# Side-chain replacements in a minibinder against 26S proteasome non-ATPase regulatory subunit 9

The target was 26S proteasome non-ATPase regulatory subunit 9.

Target sequence: MHTDASEAVRGLIKKKDDVEAQIKALHEVLESQGNVGMKGELVDAEGFPRNDIDVFQVRTTRHSIICLQNDHKALMADIEEALHKLHAHQRKKHERDCMETQAAVAPAVAFARVDTVSPGSPASMAGLLQGDEVVTFGSVTPQNFQNLQNIATVVQHSERKPLRVSVLRGGSLVTLTLTPQRWSGRGLLGCNILPMAR

Starting binder sequence: NKEFIELINRVKEIRKEIKKNGGKPSPEQKKELEQLRFESLVLFIKLDLQLAKEDKKKSKKSDKVVEKIMKKIIKKIKKAIKNFIKV

The predicted pose of the binder on its target:
């Protein structure tokens, strides 16, 4: 199942949340000790240990918080790396699936239509035309399309990166490579896309 | 810690005696307070060293646990890729 790696990542996130809860609880212990925090003085003006707080507990609690903060940083780094590797794996699978779909007969179901294409835009330069019916838009397929935000998200995350887009044009499937980038007009592609009734 | 409590209590006793005697410590009281101040510094240093020693042991164990989790994630990803190619 595709979710086994996702479950492992969720386990790391749960451990991160547990560490955050422990840090919060230990800060509450410090609050009960005269609100000394992490930096409050443990000695009085004459250099002796304060007698209004438990200096041993405060020192050990501060140490535990520091250790947990280091654990939290390590977990965040491990989660980020694991997510990066999971996204790279999913991208390679989507690229392989796209190749296999082009070789295998699959129904072309359009989910969006190109309404306008601005002259001189990245979309125009890539050969996108008014009236094209979008079948795939990078990782967005008829099977996972929910709304236009799916397309907008892919565009925003693909600045200066090539996107493979398949459209129906005159009953034929046309595959284009769009590279979202800044240009003299609005947006990263310079086209207006409308959802289609499914 | 019992050592901190004993030190704090002795300082309290000396301060109480000084207050009864008009607020000026005797030469003997001054000498004992200086020794207790030095001992207080030693106790804090001992605690910091003990915590640093325990921290090195926990960090080494924590690194191994994280490494095992990362290896499991990578292995599951590689298995998913391999199973896809077999089909």
């Amino acid at each position: 199942m595709h979710t086994d790696a996702s479950e492992a990542v969720r386990g790391l996130i749960k451990k991160k949340d547990d560490v955050e809860a422990q840090i919060k609880a230990l800060h509450e212990v410090l609050e009960s000790q005269g609100n000394v925090g992490m930096k409050g003085e443990l000695v009085d003006a004459e250099g002796f240990p304060r007698n209004d707080i438990d200096v041993f507990q405060v020192r050990t609690t501060r140490h535990s918080i520091i250790c947990l903060q280091n654990d939290h940083k390590a977990l965040m780094a491990d989660i980020e790396e694991a997510l990066h590797k999971l996204h790279a794996h999913q991208r390679k699978k989507h690229e392989r699936d796209c190749m296999e779909t082009q070789a295998a007969v699959a129904p072309a179901v359009a989910f969006a239509r190109v309404d306008t294409v601005s002259p001189g835009s990245p979309a125009s330069m890539a050969g996108l035309l008014q009236g094209d019916e979008v079948v795939t838009f990078g990782s967005v397929t008829p099977q996972n399309f929910q709304n236009l935000q799916n397309i907008a998200t892919v565009v925003q995350h693909s600045e200066r990166k090539p996107l493979r887009v398949s459209v129906l044009r005159g009953g034929s499937l046309v595959t284009l490579t769009l590279t979202p980038q800044r240009w003299s007009g609005r947006g990263l592609l310079g086209c207006n896309i409308l959802p289609m009734a499914r | 810690n019992k050592e901190f409590i004993e030190l704090i209590n002795r300082v309290k006793e000396i301060r109480k005696e000084i207050k009864k005697n008009g607020g000026k410590p005797s030469p003997e009281q001054k000498k004992e307070l200086e020794q207790l101040r030095f001992e207080s510094l030693v106790l804090f240093i001992k605690l910091d060293l003990q915590l640093a020693k325990e921290d090195k042991k926990k960090s080494k164990k924590s690194d191994k646990v994280v490494e095992k989790i990362m290896k499991k994630i990578i292995k599951k990803i590689k298995k998913a890729i391999k199973n896809f190619i077999k089909v």

All structures and binding effects described here came from computation rather than measurement.

## Trial 1. L33K and A52L

The predicted outcome of L33K and A52L, both in the binder's second helix, was a more stable complex than the starting design formed. L33 had rested against target F48; lysine kept that contact and added a salt bridge to target E46, a dual role suited to its long, charge-tipped chain. Binder position 52 made no steady contact either way, so the bridge was the likelier cause, although it was not tested alone. The variant became the baseline.

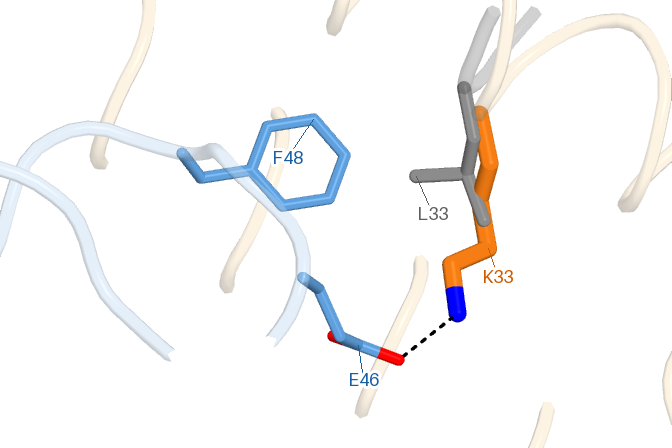
L33K beside target E46 and F48, with the old side chain gray, the new one orange and target residues blue. Dashes in these pictures mark polar contacts in a single prediction; only those that persist from model to model count as bonds in the text.

## Trial 2. L36A, R37L and K82I

When L36A, R37L and K82I were tried, modelled binding rose. In the second helix, L37 gave up the arginine's hydrogen bond to the backbone of target E46 and lay against target G47 and F48, while the smaller A36 still reached target F48. Position 82, in the third helix, had no lasting contact. No single replacement could be credited, and all three were carried forward.

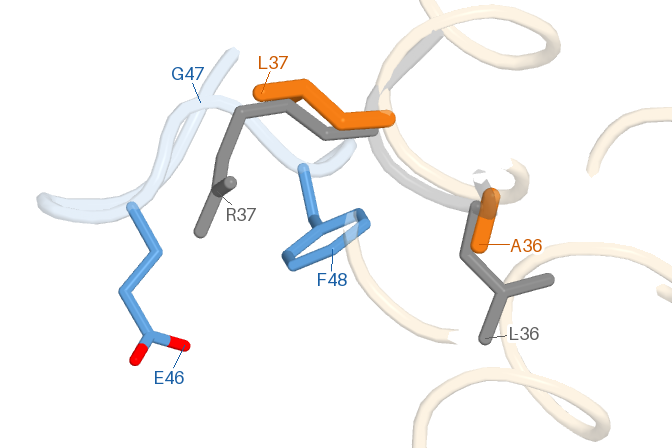
R37L and L36A beside target E46, G47 and F48.

## Trial 3. I8T and R15L

I8T and R15L, in the first helix, were predicted to impair binding severely. The variant could not be placed reliably on the target, so only the old contacts offered an explanation. I8 had touched target P49 and N51, and R15 had formed salt bridges with target D44 and E46. Threonine offers less nonpolar surface and leucine has no charge, so either loss could have mattered. The baseline was kept.

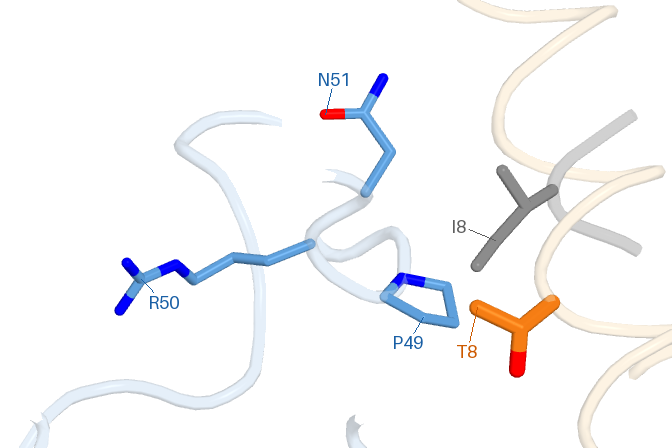
I8T laid onto the baseline pose, near target P49, R50 and N51.

## Trial 4. L37R, F44L and D55A

With L37R, F44L and D55A in the second helix, computed affinity worsened greatly. Binder F44 had nestled among target L42, V43, P49 and V55, whereas leucine only grazed target V43, V55 and R59. A55 lost the aspartate's hydrogen bond to target H63, and R37 regained its bond to the backbone of target E46. Loss of the ring's broad packing was a plausible cause, and none of the replacements was retained.

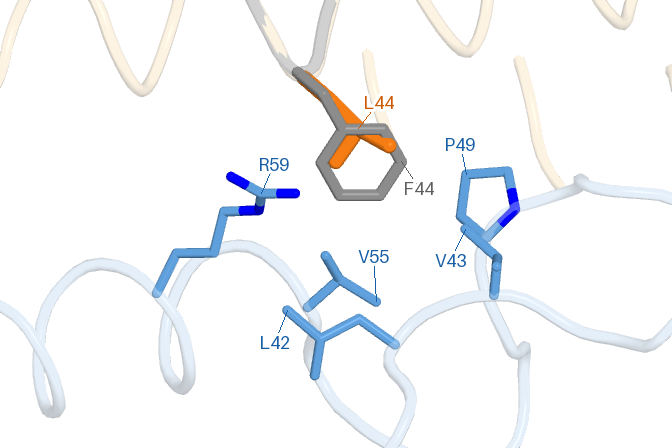
F44L among target L42, V43, P49, V55 and R59.

## Trial 5. N1K, R15V and K33Q

Given N1K, R15V and K33Q, affinity was expected to decrease sharply, and the baseline stood. No dependable bound structure emerged. The binder's terminal N1 had touched target F56, while R15 had paired with target D44 and E46, and K33 with target E46. Removing both positive charges probably left this acidic loop without partners.

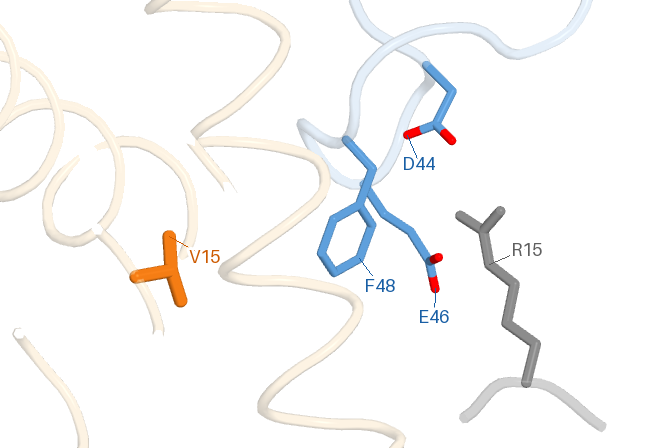
R15V superimposed on the baseline pose, near target D44, E46 and F48.

## Trial 6. I5T, D55A and K61L

The variant carrying I5T, D55A and K61L gave a predicted affinity gain. In the loop after the binder's second helix, K61 had only brushed target H63, but leucine settled against target I66 and C67, a suitably nonpolar surface. Neighbouring K60 also gained contact with target C67. A55 lost the hydrogen bond to target H63, although the backbone of binder L51 formed one, and position 5 made no steady contact.

The new loop packing offered the simplest explanation, and all three replacements entered the baseline. The presence of D55A here also made it a less likely cause of the loss in trial 4.

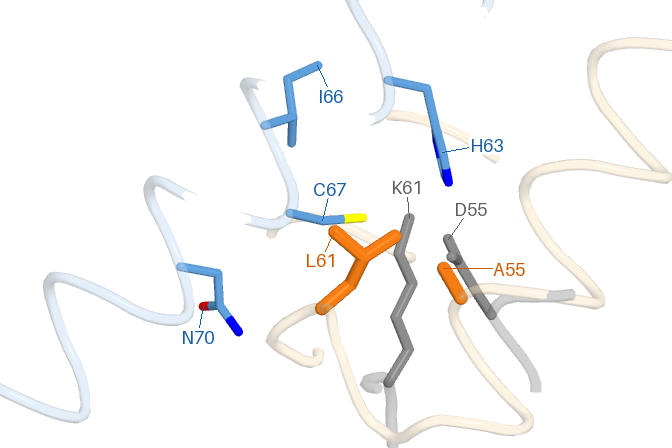
K61L and D55A beside target H63, I66, C67 and N70.

## Trial 7. E34K, L37R and L47F

E34K, L37R and L47F, all in the second helix, strongly destabilized the modelled complex and were not kept. Binder F47 touched target F56 and R59 as leucine had, but nearby binder L51 lost its contact with target R59. R37 again bonded to the backbone of target E46, and position 34 formed no lasting contact. The bulkier ring may have disturbed its neighbours, although the contacts changed little for so large an effect.

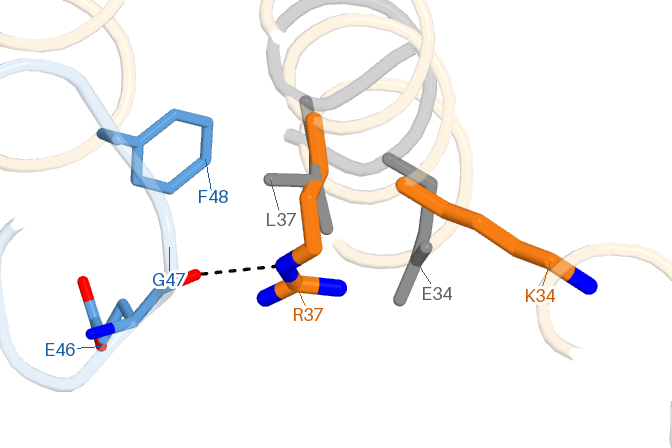
L37R and E34K with target E46, G47 and F48.

## Trial 8. L37R, L47F and S59D

When L37R and L47F were tried with S59D, binding dropped steeply, according to the model. R37 and F47 behaved as before, and binder L51 now lost contact with both target R59 and T60. Binder loop position 59 had no steady partner as either residue. The repeated loss pointed to the two shared replacements without separating them. The baseline was unchanged.

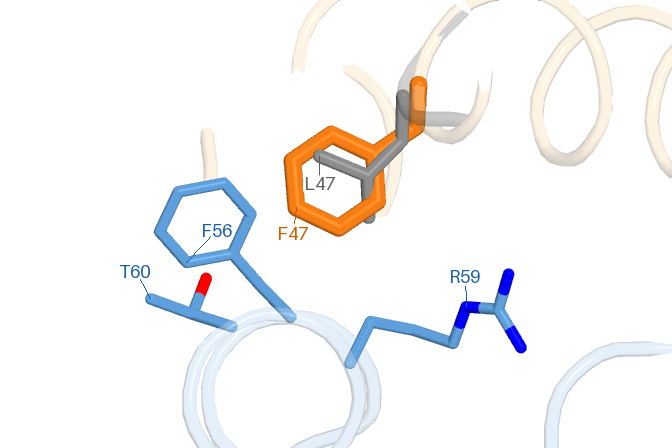
L47F beside target F56, R59 and T60.

## Trial 9. F44M, L47W and A55I

F44M, L47W and A55I amounted to a large predicted impairment. Flexible M44 reached target V43 and R59 but gave up the ring's contacts with target L42, P49 and V55. W47 kept target F56 and lost target R59, while binder F4 parted from target F56, perhaps through crowding. I55 gained packing against target H63 and C67, which apparently could not compensate, and the variant was set aside.

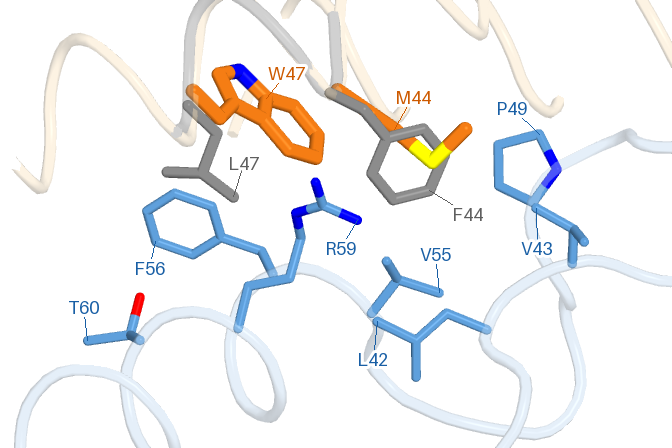
F44M and L47W among target L42, V43, P49, V55, F56 and R59.

## Trial 10. F44V, L47I and L61R

After F44V, L47I and L61R, computed affinity was far worse, so the baseline remained. The small V44 touched only target R59, and I47, which branches closer to the backbone than leucine, retained only target F56. Charged R61 left target I66 and C67 and merely skimmed target N70. Nonpolar packing thus thinned at all three sites, any of which could have contributed.

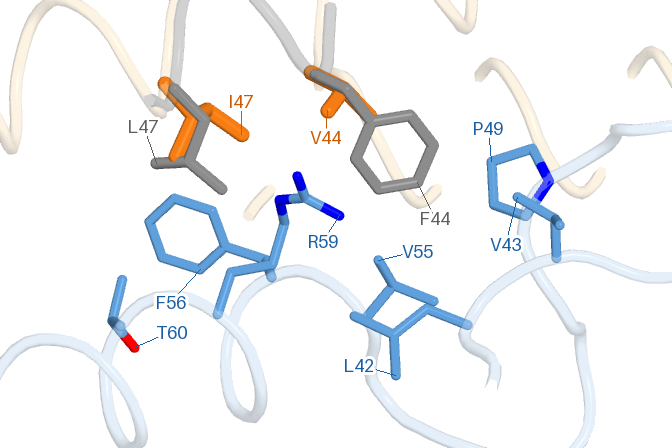
F44V and L47I among target L42, V43, P49, V55, F56 and R59.

## Trial 11. N1F, R15H and A55Q

With N1F, R15H and A55Q, affinity was expected to fall far below that of the baseline, which was retained. The binding arrangement was too uncertain to assign new contacts. Histidine is shorter than arginine and mostly neutral, making it an unlikely substitute opposite target D44 and E46. As in trials 3 and 5, losing R15 accompanied a severe decline, though never as the only replacement.

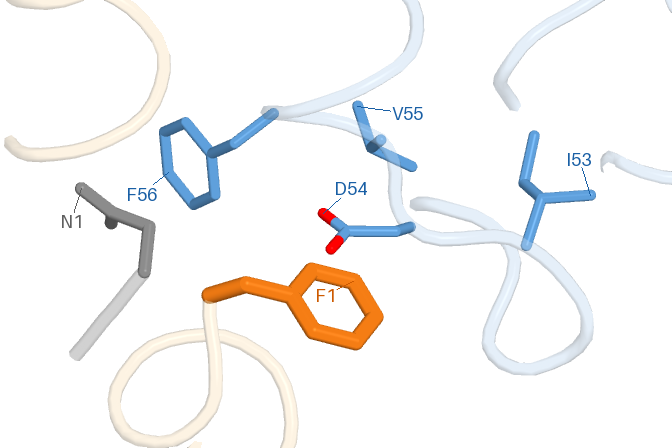
N1F laid onto the baseline pose, near target I53, D54, V55 and F56.

## Trial 12. V11I, F44Y and L61F

The variant with V11I, F44Y and L61F showed a large predicted affinity loss and was dropped. Y44 preserved most of the ring's packing and added a hydrogen bond to the backbone of target L42, and I11 still touched target F48. However, F4 and L7 in the binder's first helix both lost target P49, and F61 held target I66 but not C67. The added bulk may have shifted the first helix at a cost that outweighed the new bond.

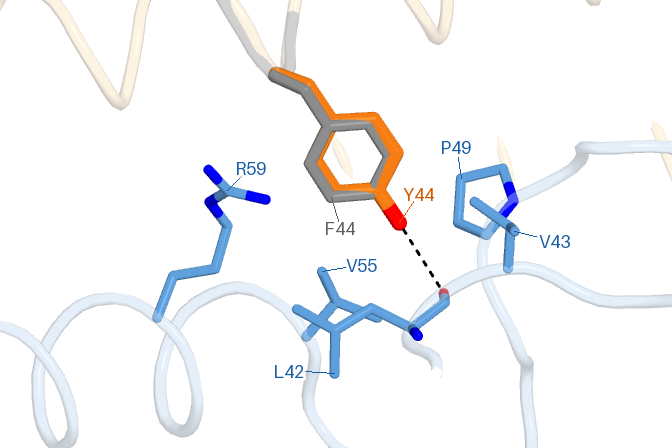
F44Y among target L42, V43, P49, V55 and R59.

## Trial 13. L47I and D48S

The predicted outcome of L47I and D48S was a greatly destabilized complex, with no trustworthy placement of the binder. Both original residues had engaged target R59, L47 through packing and D48 through a salt bridge that neutral serine cannot form. A weaker hold on this arginine was a reasonable inference, and neither replacement was kept.

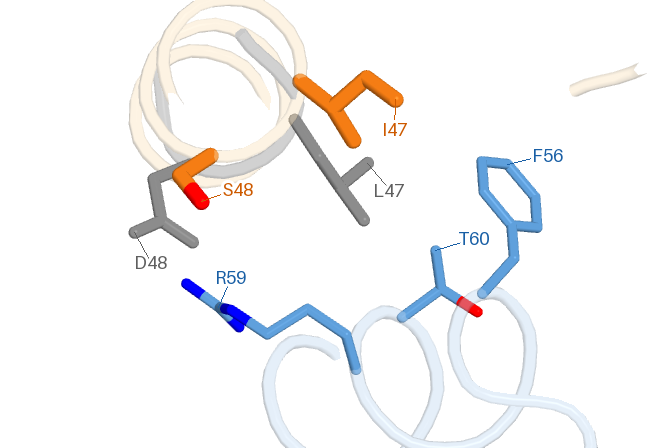
L47I and D48S superimposed on the baseline pose, near target F56, R59 and T60.

## Trial 14. K60F and S62Q

When K60F and S62Q were tried in the binder's loop, modelled binding dropped. K60 had touched target C67, made a backbone hydrogen bond with target N70 and formed a salt bridge with target D71. Phenylalanine kept only the first of these. S62 had only a marginal contact with target N70 to lose, so the lysine's polar interactions probably mattered more. The baseline stood.

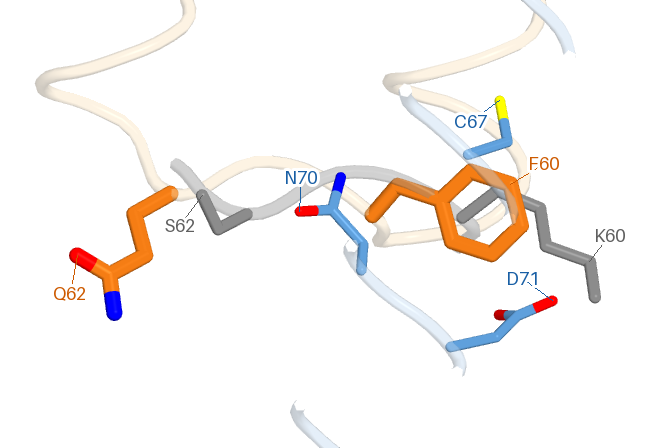
K60F and S62Q beside target C67, N70 and D71.

## Trial 15. L37R and L41E

L37R and L41E were predicted to make little difference, and the baseline was kept. R37 exchanged packing against target G47 for the bond to the backbone of target E46, and binder S40 gained a hydrogen bond to the backbone of target G47. Position 41 of the second helix had no steady contact. Unless L41E masked a cost, L37R was roughly neutral, which implicated F44L in trial 4 and L47F in trials 7 and 8.

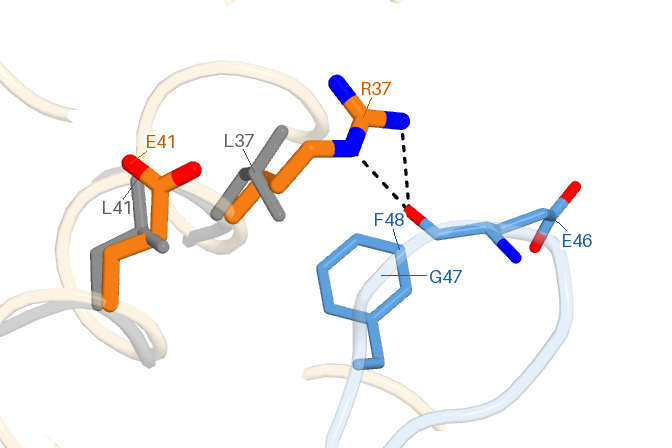
L37R and L41E with target E46, G47 and F48.

## The resulting design and the target's preferences

The best design was that of trial 6, which carried I5T, L33K, L36A, R37L, A52L, D55A, K61L and K82I. It had a confidently modelled interface and was predicted to bind far better than the starting design.

Final binder sequence: NKEFTELINRVKEIRKEIKKNGGKPSPEQKKEKEQALFESLVLFIKLDLQLLKEAKKKSKLSDKVVEKIMKKIIKKIKKAIINFIKV

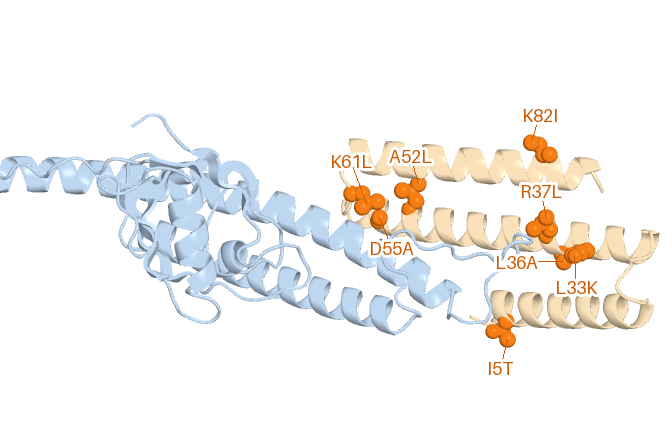
The final complex, with the target pale blue, the binder pale orange and side chains that differ from the start as orange spheres.

The predictions favored a nonpolar face on the binder's first two helices. F4, L7, I8, V11, A36 and L37 covered target F48 and P49, phenylalanine at 44 met target L42, V43, P49 and V55, and leucines at 47 and 51 followed the target helix from F56 to H63. Leucine at 61 extended this face to target I66 and C67. Around it they favored complementary charges: R15 opposite target D44 and E46, K33 opposite target E46, D48 opposite target R59 and K60 opposite target D71.

Binder position 37 appeared to accept leucine or arginine, and position 55 did not seem to need its hydrogen bond. Although replacements were always tested in combination, the predictions argued against removing the charge at 15, 48 or 60, and against exchanging F44, L47 or L61, even for side chains of similar chemistry.